# Designing a nanobody against proteasome assembly chaperone 3

The target is proteasome assembly chaperone 3 from Candidatus Bathyarchaeota. Its site combines helices bearing hydrophobic and charged side chains with a serine-rich loop and a short stretch of strand.

Target sequence: MAFPKTTSKFIRENGKTFTVYLVEFENAIFSFFFEGESRKIGTMAVATPRTSTSPSSSSLMLGYKNANITRLLSEYLASKFQKIAVSSVFIYLEDDIHTNQILLKLAKSIEIPLT

Starting nanobody: QWQLVESGGGLVQAGGSLRLSCTASGFPVSLVLIGWYRQTAGNEREWVALIIFSGSTLYADSVKGRFTISRDNAKNTVYLQMNSLKPEDTAVYYCTADDLRSTSRLPDYWGQGTPVTVSS

Numbering runs sequentially along each chain, not by an antibody scheme, and all mutations are in the binder. Initially, CDR2 lies against target Leu72 and Glu75, while CDR3 reaches target Tyr76 and Lys108. The structures are computed, so read every effect on binding as a prediction, not a measurement.

## Variant 1

Q: What do Phe53Ser and Ser56Ile in CDR2, with Leu100Phe in CDR3, do to the starting design?

A: Predicted affinity rises sharply, and all three are kept. Ile56 trades a hydrogen bond to target Arg71 for packing against target Asn68, Arg71 and Leu72. Phe100 meets target Tyr76, as leucine does, but also reaches target Arg50, Ser79 and Lys80. Ser53 gives up the aromatic ring's contacts and hydrogen-bonds to target Ser56. Broader packing plausibly helps, though no mutation is isolated.

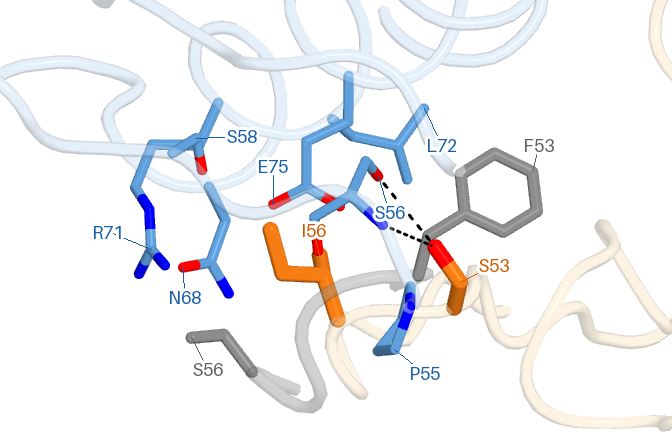
Phe53Ser and Ser56Ile, with old side chains gray and new ones orange, near target Ser56, Arg71 and Leu72 in blue. Here and below, any dashes link polar atoms that lie close in one sampled model; the text goes by what most predictions agree on, which may be fewer bonds.

## Variant 2

Q: How does the design respond to Ser30Gly in CDR1, with Asp98Tyr and Thr103Val in CDR3?

A: It underperforms badly in silico. No reliable pose emerges, so the new contacts are unknown. One possible cost is removing Asp98, which hydrogen-bonds to target Tyr76 and forms a salt bridge with target Lys108.

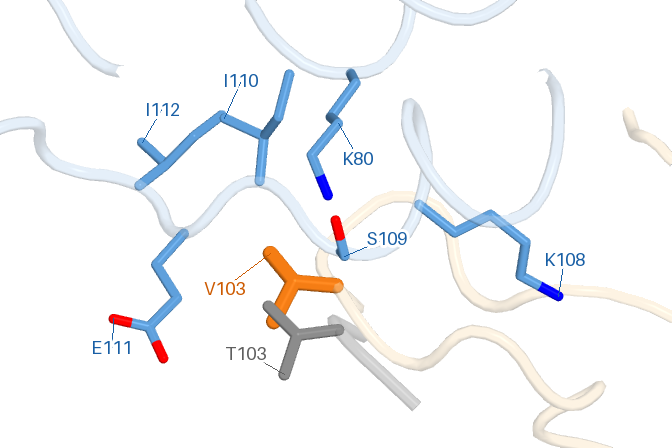
Thr103Val near target Glu111, with the variant laid onto the earlier pose.

## Variant 3

Q: What follows from Ser53Gly, Thr103Ser and Arg105Ile?

A: The modelled interface improves greatly, making this the best design so far. Gly53 makes little contact, but neighbouring binder Ser54 gains backbone hydrogen bonds to target Ser56 and Glu75, perhaps because glycine lets CDR2 settle. Ile105 rests against target Lys105, where arginine's positive charge may have been unwelcome. Ser103 preserves the contact with target Glu111.

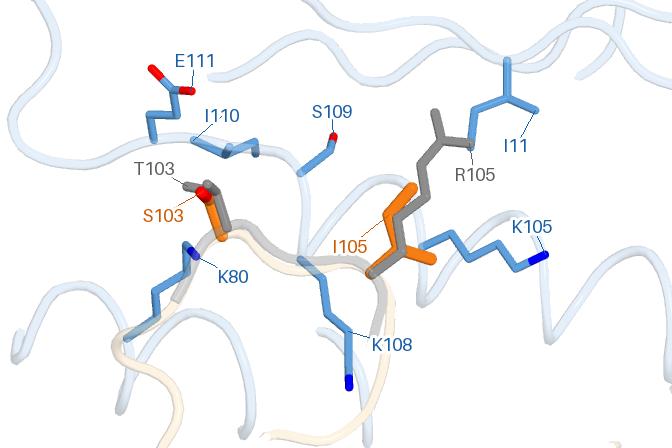
Thr103Ser and Arg105Ile near target Ile11, Lys105 and Glu111.

## Variant 4

Q: What does Ser30Asn do alone?

A: Predicted affinity is essentially unchanged, and serine stays. Either side chain only grazes target Pro55, which suggests a peripheral position.

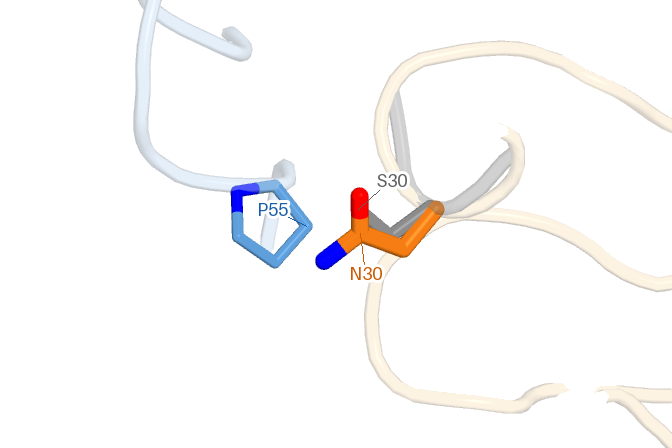
Ser30Asn beside target Pro55.

## Variant 5

Q: How do Ser54Leu, Ile56Tyr and Phe100Tyr fare?

A: They are computed to be strongly unfavorable. Leu54 loses serine's hydrogen bonds to target Ser56 and Glu75. Tyr56 hydrogen-bonds to target Arg71 but leaves target Leu72. Tyr100 keeps phenylalanine's partners, so the CDR2 changes look the likelier cause, although binder Asp98 also loses hold of target Tyr76.

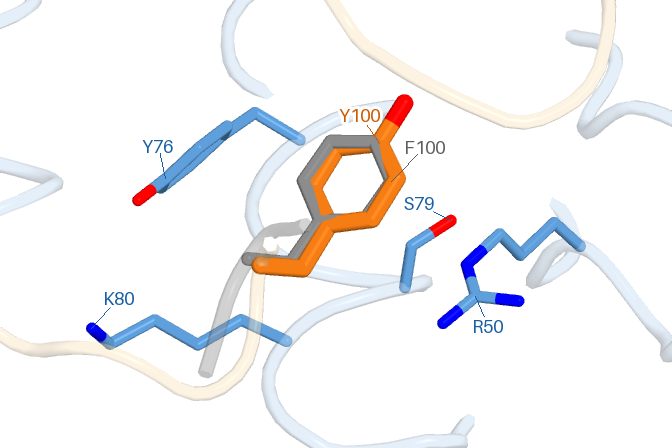
Phe100Tyr among target Arg50, Tyr76, Ser79 and Lys80.

## Variant 6

Q: What happens with Val32Asp, Ser54Lys and Asp98Ser?

A: This variant is less likely to bind, by the model. Asp32 in CDR1 gains a salt bridge to target Arg50 but approaches the like charge of target Glu75. Lys54 forfeits serine's hydrogen bonds, and Ser98 reduces the salt bridge with target Lys108 to a hydrogen bond. The new charge pair apparently cannot repay these costs.

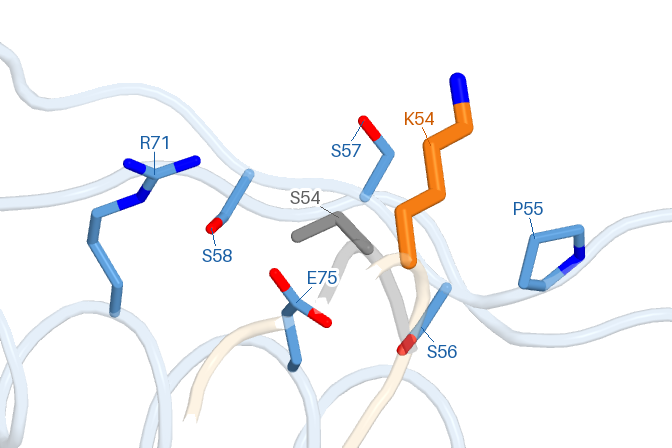
Ser54Lys near target Pro55, Ser56 and Glu75.

## Variant 7

Q: What is the effect of Ser30Asn, Ile52Thr and Phe100Pro?

A: Predicted affinity falls steeply. Thr52 hydrogen-bonds to target Glu75 but loses isoleucine's contact with target Tyr76, and binder Ser54 loses its backbone pairing. Pro100 keeps the same neighbours, yet offers less surface and may constrain CDR3. Since Ser30Asn is neutral alone, suspicion falls on the other two.

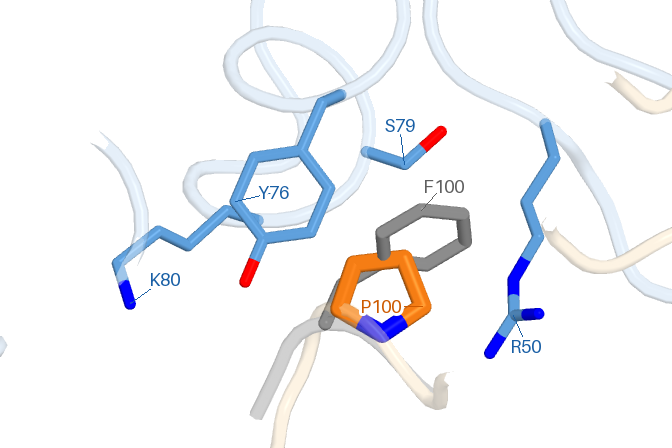
Phe100Pro among target Arg50, Tyr76, Ser79 and Lys80.

## Variant 8

Q: How does a variant with Ile56Arg, Asp98Phe and Phe100Pro compare?

A: By the model, it is far less likely to bind. It cannot be placed with confidence, so contacts offer no explanation. The mutations do remove the acid that pairs with target Lys108 and two hydrophobic side chains that cover a target helix.

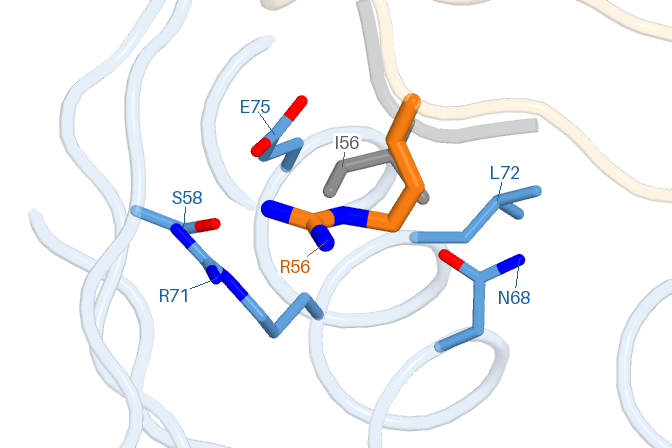
Ile56Arg near target Arg71, Leu72 and Glu75.

## Variant 9

Q: What comes of larger side chains through Ser30Leu, Leu31Trp and Ser103Tyr?

A: The modelled interface deteriorates. Leu30 meets target Pro55, and Tyr103 hydrogen-bonds to the backbone of target Ile112. However, Trp31 loses leucine's contacts with target Ser54 and Pro55. It leans on target Arg50, which binder Phe100 no longer touches, so the added bulk may disturb an existing fit.

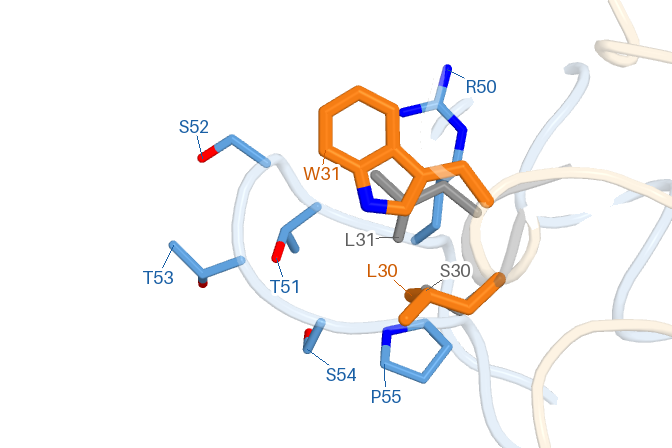
Leu31Trp and Ser30Leu along the target loop from Arg50 to Pro55.

## Variant 10

Q: What do Asp98Met, Ser103Phe and Leu106Gly do together in CDR3?

A: The variant underperforms by a wide margin in silico. Met98 reaches target Leu104 but surrenders aspartate's polar links to target Tyr76 and Lys108. Phe103 adds contact with target Ile110, while binder Gly106 and Asp108 engage target Lys108. These gains seem a poor substitute for Asp98.

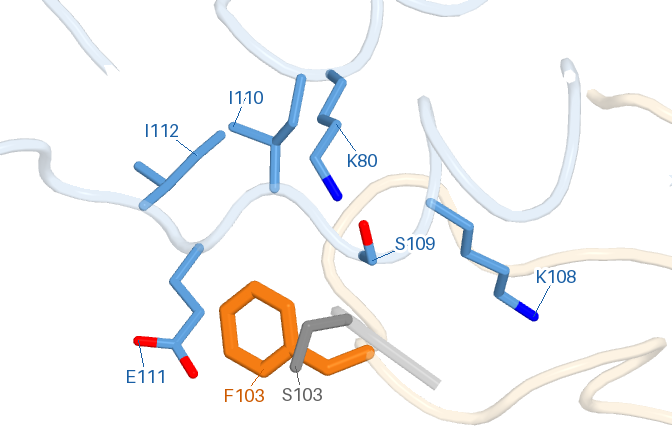
Ser103Phe near target Ile110 and Glu111.

## Variant 11

Q: How does Leu58Met in CDR2 fare by itself?

A: It outperforms the best design so far in silico and is carried forward. Leucine touches target Asn68, Ile69 and Leu72, whereas methionine spans target Leu72 and Ile97. Its longer, flexible chain may suit the hydrophobic surface between the helices, even though some neighbouring contacts disappear.

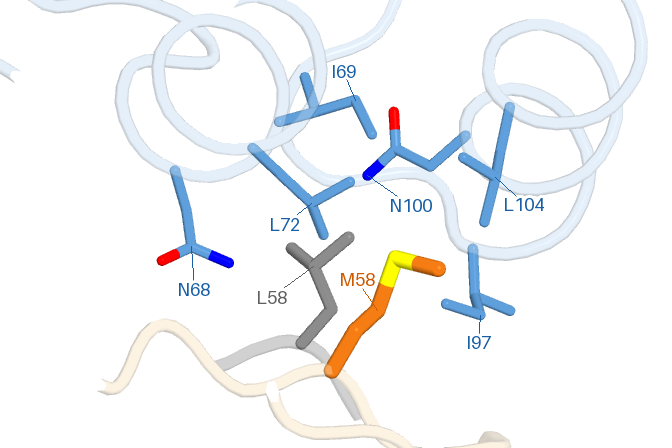
Leu58Met near target Ile69, Leu72 and Ile97.

## Variant 12

Q: What results from Ile52Thr, Ile56Arg and Phe100Tyr?

A: Predicted affinity falls. Arg56 forms a salt bridge with target Glu75 but sits near the positive target Arg71. Thr52 touches target Leu72 instead of Tyr76, and Tyr100 keeps the same partners. Charge repulsion and hydrogen bonds lost at binder Ser54 and Asp98 may outweigh the gains.

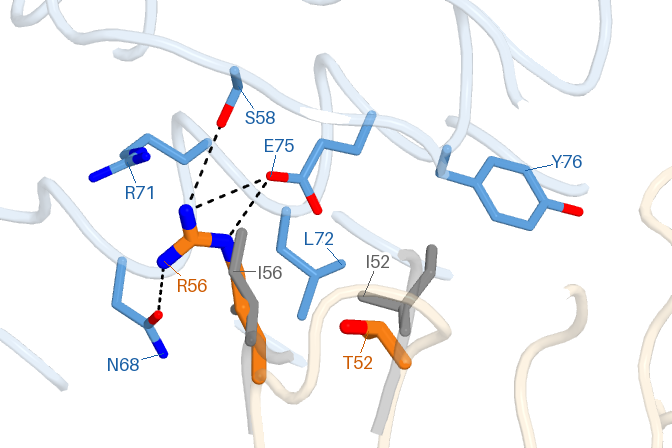
Ile56Arg and Ile52Thr near target Arg71, Leu72, Glu75 and Tyr76.

## Variant 13

Q: Where do Gly53Leu, Ile56Asp and Ile105Glu lead?

A: The combination is computed to be highly unfavorable. Asp56 and Glu105 form salt bridges with target Arg71 and Lys105 respectively, but isoleucine's packing at position 56 vanishes. Leu53 presses against target Ser56 and Glu75, while binder Ser54 loses its backbone pairing. Exposed charge pairs compete with water and may not compensate for a close fit.

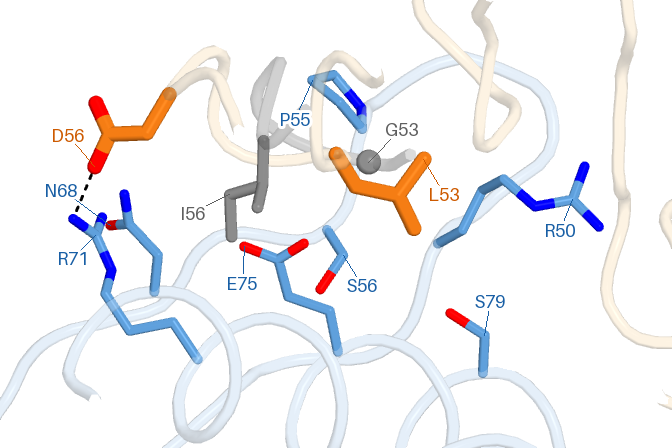
Ile56Asp and Gly53Leu near target Ser56, Arg71 and Glu75.

## Variant 14

Q: What about Thr57Ile, Asp98Ser and Ser102Phe?

A: Predicted affinity drops heavily, and no dependable pose is found. Beforehand, binder Thr57 and Ser102 make backbone hydrogen bonds to target Asn68 and Lys80 respectively. Bulkier replacements might disturb these, and Asp98's charge is again missing, but the cause remains uncertain.

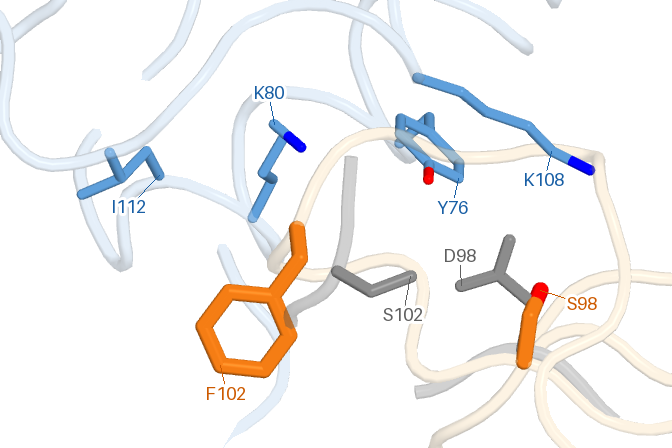
Asp98Ser and Ser102Phe near target Tyr76, Lys80 and Lys108, with the variant laid onto the earlier pose.

## Variant 15

Q: How does the interface take Leu33Phe, Ile56Trp and Ser103Glu?

A: In the model, it deteriorates severely. Phe33 contacts target Leu72 and Glu75 instead of Tyr76. Trp56 hydrogen-bonds to target Asn68 but leaves target Leu72 and Glu75, suggesting that the large rings rearrange the fit. Glu103 loses contact with target Glu111, possibly through repulsion.

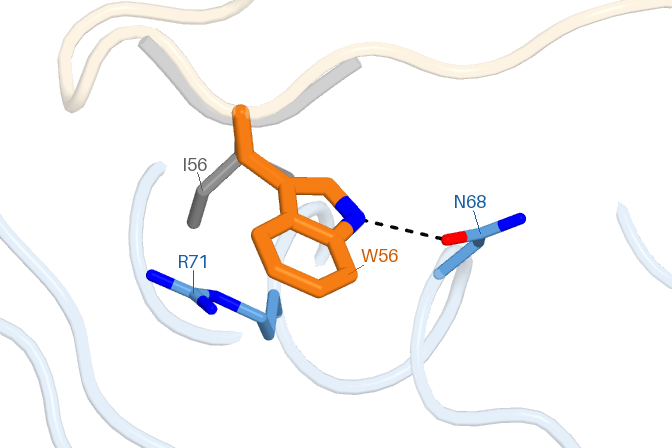
Ile56Trp near target Asn68 and Arg71, with the old binder laid onto the new pose.

## Variant 16

Q: What happens when Leu33Phe accompanies Ile56Thr and Met58Leu?

A: The design is much less likely to bind, by the model. Phe33 spreads across target Leu72, Glu75 and Tyr76, but binder Ile52 and Asp98 lose their links to that tyrosine. The smaller, polar Thr56 touches only target Asn68. Leu58 gives up target Ile97, undoing a mutation computed to help on its own.

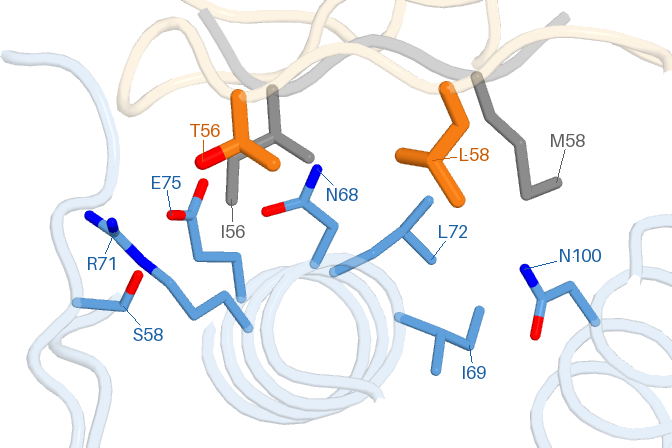
Met58Leu and Ile56Thr near target Asn68, Ile69 and Leu72.

## What the target wants

The best design overall is variant 11, which far outperforms the start in silico and has a confidently modelled interface. It carries Phe53Gly, Ser56Ile, Leu58Met, Leu100Phe, Thr103Ser and Arg105Ile.

Final sequence: QWQLVESGGGLVQAGGSLRLSCTASGFPVSLVLIGWYRQTAGNEREWVALIIGSGITMYADSVKGRFTISRDNAKNTVYLQMNSLKPEDTAVYYCTADDFRSSSILPDYWGQGTPVTVSS

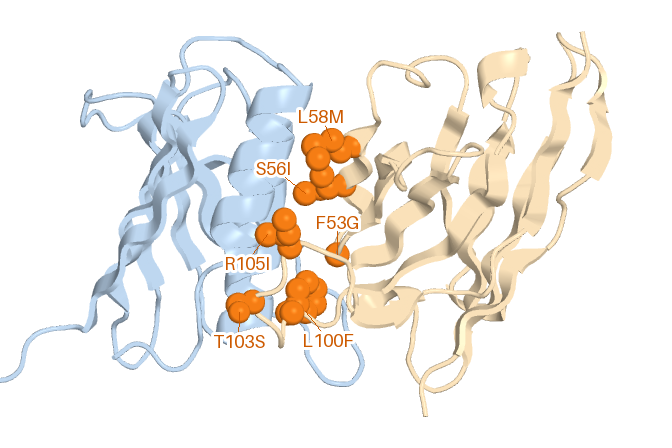
The final complex, with the target pale blue, the binder pale orange and side chains that differ from the start as orange spheres.

The predictions favor medium-sized hydrophobic side chains along the helices: Ile56 on target Arg71, Leu72 and Glu75, Met58 between target Leu72 and Ile97, Leu33 and Ile52 on target Tyr76, and Ile105 on target Lys105. Aromatic Phe100 covers target Tyr76 and its neighbours, while binder Leu31 lines the serine-rich loop.

They also favor compact polar anchors: Asp98 for target Tyr76 and Lys108, and binder Ser54, beside a flexible Gly53, for target Ser56 and Glu75.

They disfavor replacing those anchors, adding large rings at binder positions 31, 33 or 56, and trading packing or hydrogen bonds for new salt bridges. Only Met58's benefit is isolated; the other preferences are inferred from combined mutations.